# Mutations in a minibinder against a DinB family protein

The starting design is a helical minibinder of 90 residues with an acidic tail. Its target is a DinB family protein from an unclassified Aureispira, possibly a single domain of it.

Target sequence: MNKADLKLELEKTEQTTLQFFDLPLDDLQKRYAPTKWNIQQVLHHLADAETILYERIRRVISGPQQVLWTFDQDRFCQGLDYDKFPLNINKDIYKATRRAIIYILEQHYDSKKELVFIHSKMGKRTLGEEFRKVAWHNEHHLNQIRQALKFG

Starting design: SIEEELKKIVEALVKDADKMSDEKLFEILLGLVEFIEKHGDKAYKLFEKGLKKIAKKLSSKRIQLVKTIVKGAYEYAKKKKKGEEDEDDD

Binder helix 2 lies against target Q65, Q66, I118, G123 and K124, while helix 4 covers target V67, W69, S120 and M122. The tail, from E87 to D90, reaches a polar and aromatic patch that includes target R56, F71, K133, W136, H140 and H141.

All structures and binding effects here come from prediction, not from laboratory measurement. Each design adds binder mutations to the baseline, the best design up to that point.

## L30Y and E34T

This design changes L to Y at position 30 and E to T at position 34, both in helix 2. L30 rests on target I118 and K124, and E34 forms a salt bridge with that lysine. Predicted binding is far weaker, and the baseline stays. The model finds no reliable placement for the binder. Tyrosine may crowd the site, and threonine cannot supply the charge pair.

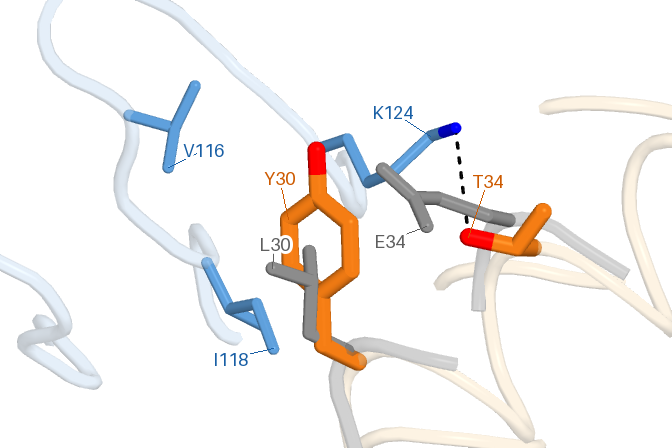
L30Y and E34T near target V116, I118 and K124, with old side chains gray, new ones orange and target residues blue. Each close-up shows one of several predicted models, with close polar atoms joined by dashes; the text follows the consensus of the predictions, so the two can differ.

## L30H and E34R

The same two residues on target K124 change again, L to H at position 30 and E to R at position 34. Predicted affinity falls sharply, so neither mutation is kept. The binding position is again uncertain. Histidine puts a polar ring on a hydrophobic contact, and arginine probably repels the lysine.

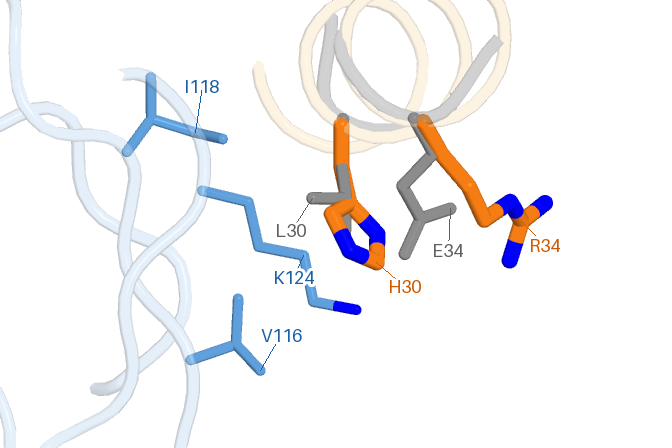
L30H and E34R beside target V116, I118 and K124.

## G50S and D88S

The mutations are G to S at position 50, in helix 3, and D to S at position 88, in the tail. G50 has no lasting target contact, while D88 touches target Q73 and hydrogen-bonds to H141. The modelled interaction gets stronger, and this design becomes the baseline.

S50 stays off the target, and S88 only grazes it. Binder T68 gains target W69 and binder I69 gains target I118, although L29, E87 and D90 each lose a contact. The contacts offer no clear explanation. Serine might steady helix 3 or relieve the tail's crowded negative charge.

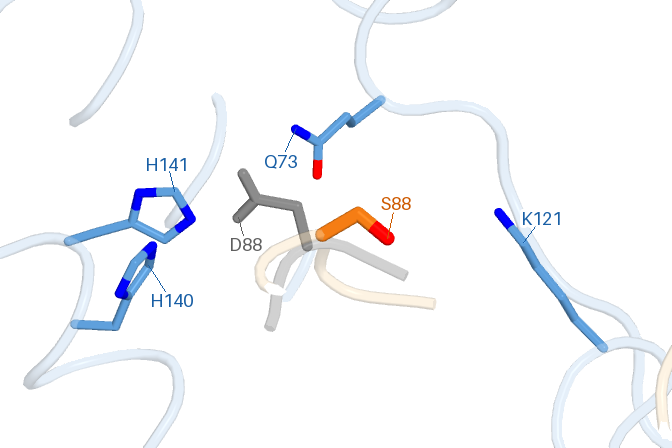
D88S with target Q73, K121, H140 and H141.

## I69V and D90N

Here the changes are I to V at position 69, in helix 4, and D to N at position 90. I69 touches target V67, I118 and S120. D90 forms a salt bridge with target R56 and contacts T70, F71 and H119, but sits near the like-charged E130. The design is predicted to bind better, and both mutations carry forward.

V69 keeps target V67 and I118. N90 makes backbone hydrogen bonds with target R56 and H119, rests on F71 and hydrogen-bonds to Q73. Binder E87 also settles against target H140 and H141. Relief of repulsion from E130 may outweigh the lost salt bridge, though valine could contribute too.

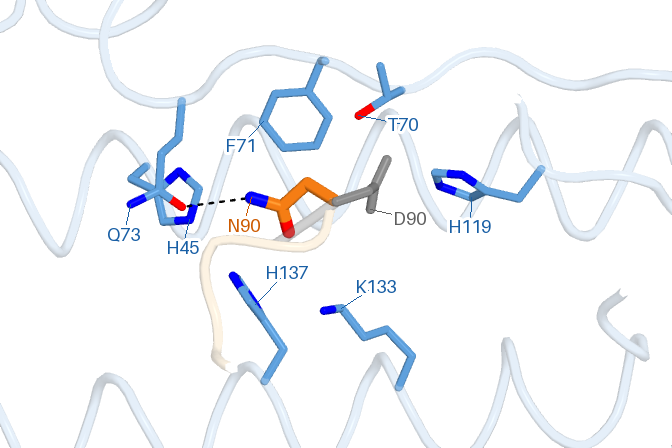
D90N among target T70, F71, Q73, H119 and K133.

## E34Q and N90D

E to Q at position 34 alters the partner of target K124. N to D at position 90 alters the residue bonded to target R56, Q73 and H119. The predicted effect is strongly negative, and the baseline stands.

Q34 hardly reaches target K124, and binder V33 loses it. D90 forms salt bridges with target R56 and K133 but is again close to E130. Either that repulsion or the lost K124 charge pair could be responsible.

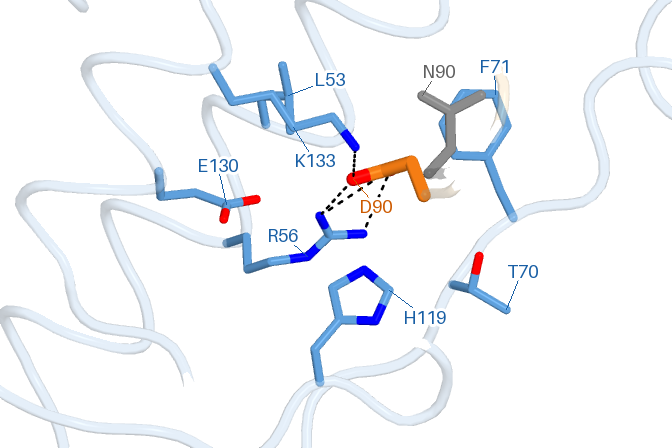
N90D among target R56, T70, F71, H119, E130 and K133.

## D86T and E87D

Two tail residues change, D to T at position 86 and E to D at position 87. D86 brushes target K133 and W136, while E87 lies against W136, H140 and H141 and hydrogen-bonds to H140. The design is predicted to bind worse and is dropped.

T86 makes no lasting contact, and D87 keeps only target H140. Aspartate's shorter reach may suit this patch less well, but its effect is not isolated.

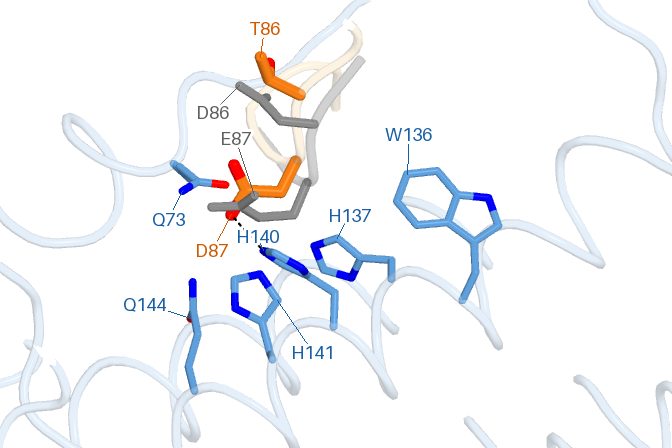
D86T and E87D near target W136, H140, H141 and Q144.

## E37A and D86F

This design has E to A at position 37, in helix 2, and D to F at position 86. E37 hydrogen-bonds to the backbone of target K124, and D86 lightly touches K133 and W136. Predicted affinity is about the same, so the baseline is retained.

A37 loses the hydrogen bond, and F86 only skims target W136. The E37 bond therefore seems dispensable. Binder E87 also loses target W136 and H141, which suggests that those losses alone do not explain the D86T and E87D result.

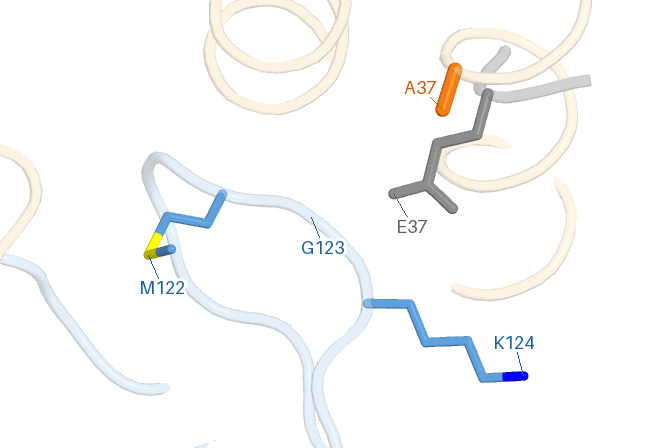
E37A beside target M122, G123 and K124.

## F26L and A73V

The mutations are F to L at position 26, in helix 2, and A to V at position 73, in helix 4. F26 covers target Q65, Q66 and I118, whereas A73 just reaches K121 and G123. Predicted binding is essentially unchanged, and neither mutation is adopted.

L26 makes only light contact, but V73 now rests on target G123 and binder Y76 gains target K121. A loss on one helix may offset a gain on the other.

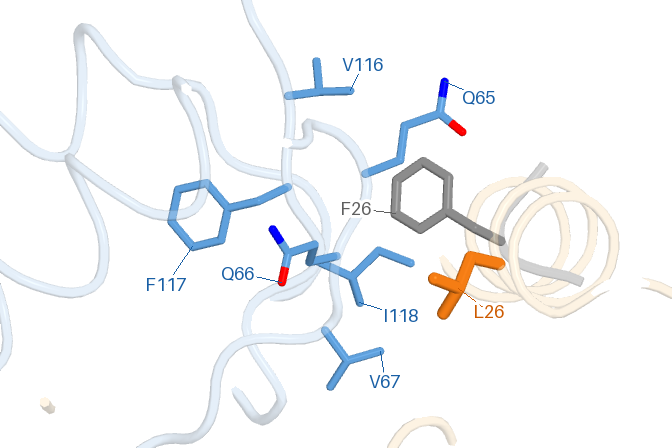
F26L near target Q65, Q66, V67 and I118.

## V69L and G72L

Helix 4 takes V to L at position 69 and G to L at position 72. V69 sits on target V67 and I118, and G72 grazes S120 and K121. The modelled interaction gets much weaker, and the design is discarded.

No dependable binding position emerges. Leucine at 72 may not fit where glycine lets the helix approach the target, and the differently branched side chain at 69 could add to the problem.

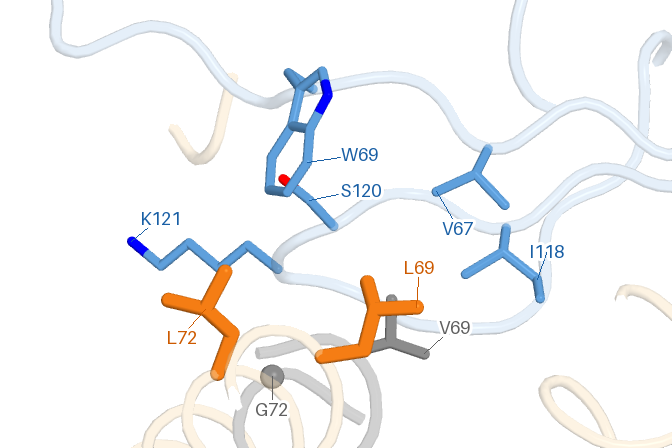
V69L and G72L facing target V67, I118, S120 and K121.

## F26Y and Q64Y

The changes are F to Y at position 26 and Q to Y at position 64, in helix 4. F26 lies over target Q65, Q66 and I118, while Q64 has no consistent contact. Predicted affinity rises, making this design the baseline.

Y26 keeps those contacts and adds target V67, and Y64 lies against target W69. Binder E23 also gains contact with target Q65, including a backbone hydrogen bond. Tyrosine plausibly suits the mixed polar and hydrophobic surface at 26 and provides aromatic packing at 64. Their separate contributions are unknown.

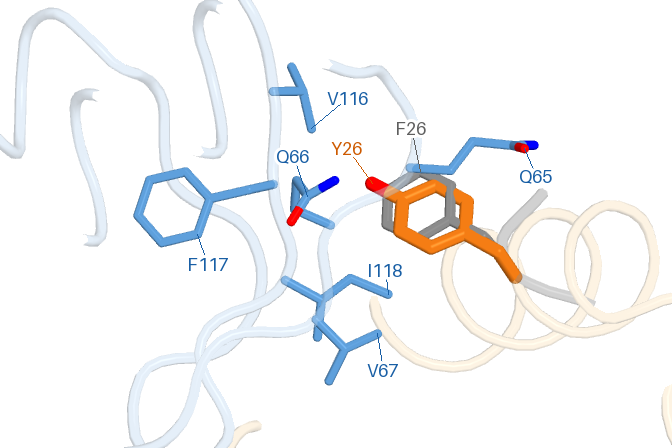
F26Y over target Q65, Q66, V67 and I118.

## Y64I and Y76M

Y to I at position 64 and Y to M at position 76 replace helix 4 residues that touch target W69 and M122, respectively. Predicted binding is weaker, and both tyrosines stay.

M76 still touches target M122, but I64 no longer holds W69. The lost aromatic contact is the likelier cause, and a new salt bridge from binder D89 to target K121 apparently does not compensate.

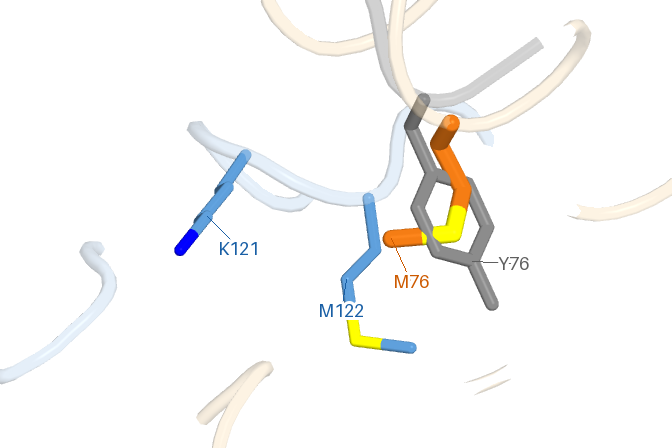
Y76M beside target K121 and M122.

## E37V and A73L

This design changes E to V at position 37 and A to L at position 73. E37 bonds to the backbone of target K124, and A73 lightly touches K121 and G123. Predicted affinity falls steeply, leaving the baseline in place.

The model cannot place the binder with confidence. Alanine at 37 and valine at 73 are tolerated in earlier designs, so the extra bulk at either site may be at fault.

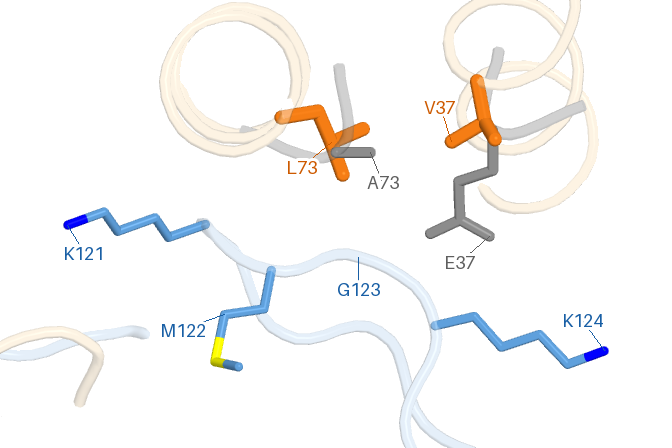
E37V and A73L near target K121, M122, G123 and K124.

## A73D and S88T

The mutations are A to D at position 73 and S to T at position 88. Both old residues make only faint contact, A73 with target K121 and G123, and S88 with target Q73. The design is predicted to bind much worse and is not kept.

The binder shifts. D73 hydrogen-bonds to the backbone of target M122 and K124, and T88 makes a backbone hydrogen bond with target K133. However, binder E23 loses target Q65, and binder Y26 loses target V67. Accommodating a charge at 73 may pull the interface out of register.

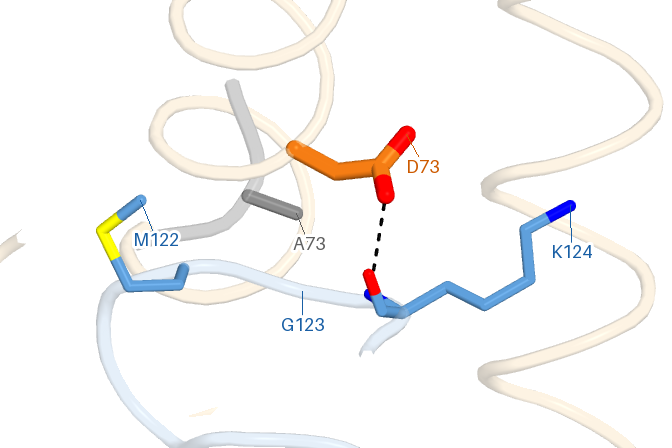
D73, from the A73D mutation, beside target M122, G123 and K124.

## E34Q and E37Q

E to Q at position 34 and E to Q at position 37 replace the residues that engage the charge and the backbone of target K124, respectively. The modelled interaction gets far weaker, and the baseline holds.

Q34 touches target K124 without a salt bridge, while Q37 bonds to the backbone of M122 and K124. Binder E23 and Y26 both lose target Q65. Because an earlier design tolerates losing the charge at 37, position 34 is the stronger suspect.

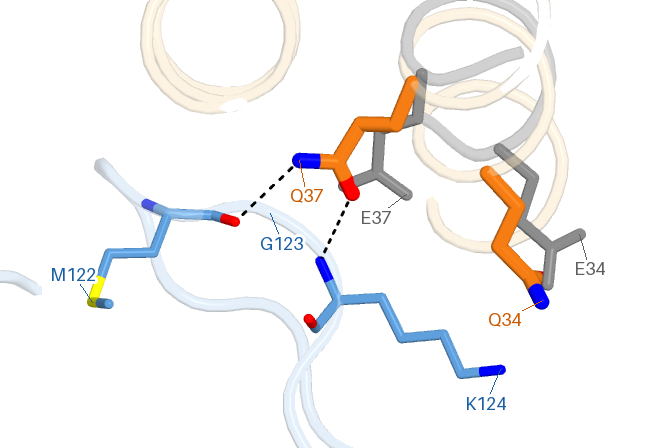
E34Q and E37Q near target M122, G123 and K124.

## E37W and G72Q

Here the changes are E to W at position 37 and G to Q at position 72. E37 bonds to the backbone of target K124, and G72 skims S120 and K121. The predicted effect is strongly negative, so neither mutation carries forward.

No reliable complex is modelled. Both side chains are larger than those they replace, and crowding at either site is a plausible cause.

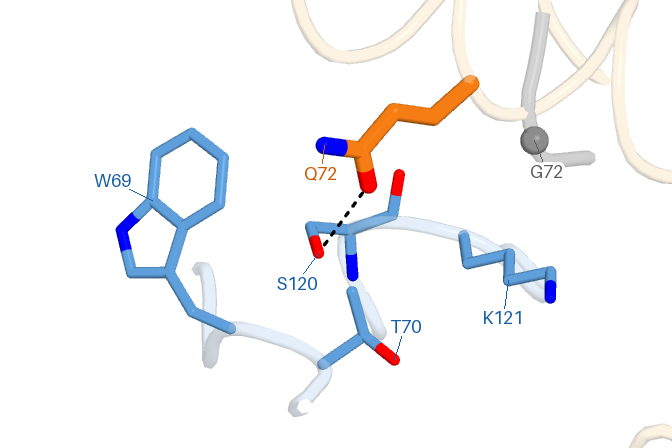
G72Q near target W69, T70, S120 and K121.

## The final design

The best design combines F26Y, G50S, Q64Y, I69V, D88S and D90N. It is predicted to bind far better than the start, with a confidently modelled interface.

Final sequence: SIEEELKKIVEALVKDADKMSDEKLYEILLGLVEFIEKHGDKAYKLFEKSLKKIAKKLSSKRIYLVKTVVKGAYEYAKKKKKGEEDESDN

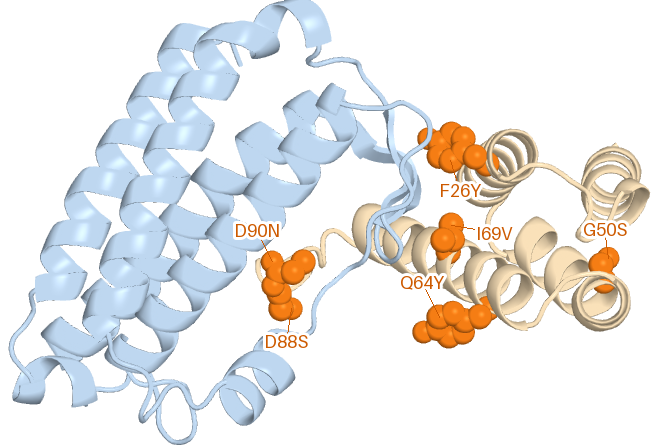
The final complex, with the target pale blue, the binder pale orange and side chains that differ from the start as orange spheres.

## What the predictions favor

These preferences are inferred from paired mutations. On binder helix 2, the predictions favor tyrosine at 26 over target Q65 to V67, hydrophobic L29, L30 and V33 along target I118, G123 and K124, and glutamate at 34 to pair with K124. Every design that replaces E34 is predicted to bind far worse. Position 37 accepts glutamate or alanine.

On helix 4, they favor tyrosine at 64, which joins L65 and T68 around target W69, compact valine at 69 on target I118, and tyrosine at 76 on target M122. Positions 72 and 73 appear to need small residues, glycine at 72 and alanine or valine at 73. In the tail, they favor glutamate at 87 against target H140, serine at 88 and neutral asparagine at 90.

The changes to avoid are loss of the charge at 34, bulk at 72, a large or charged residue at 73, and probably an acidic side chain near target E130. Added polar bonds do not reliably improve predicted binding when the helices lose their contacts.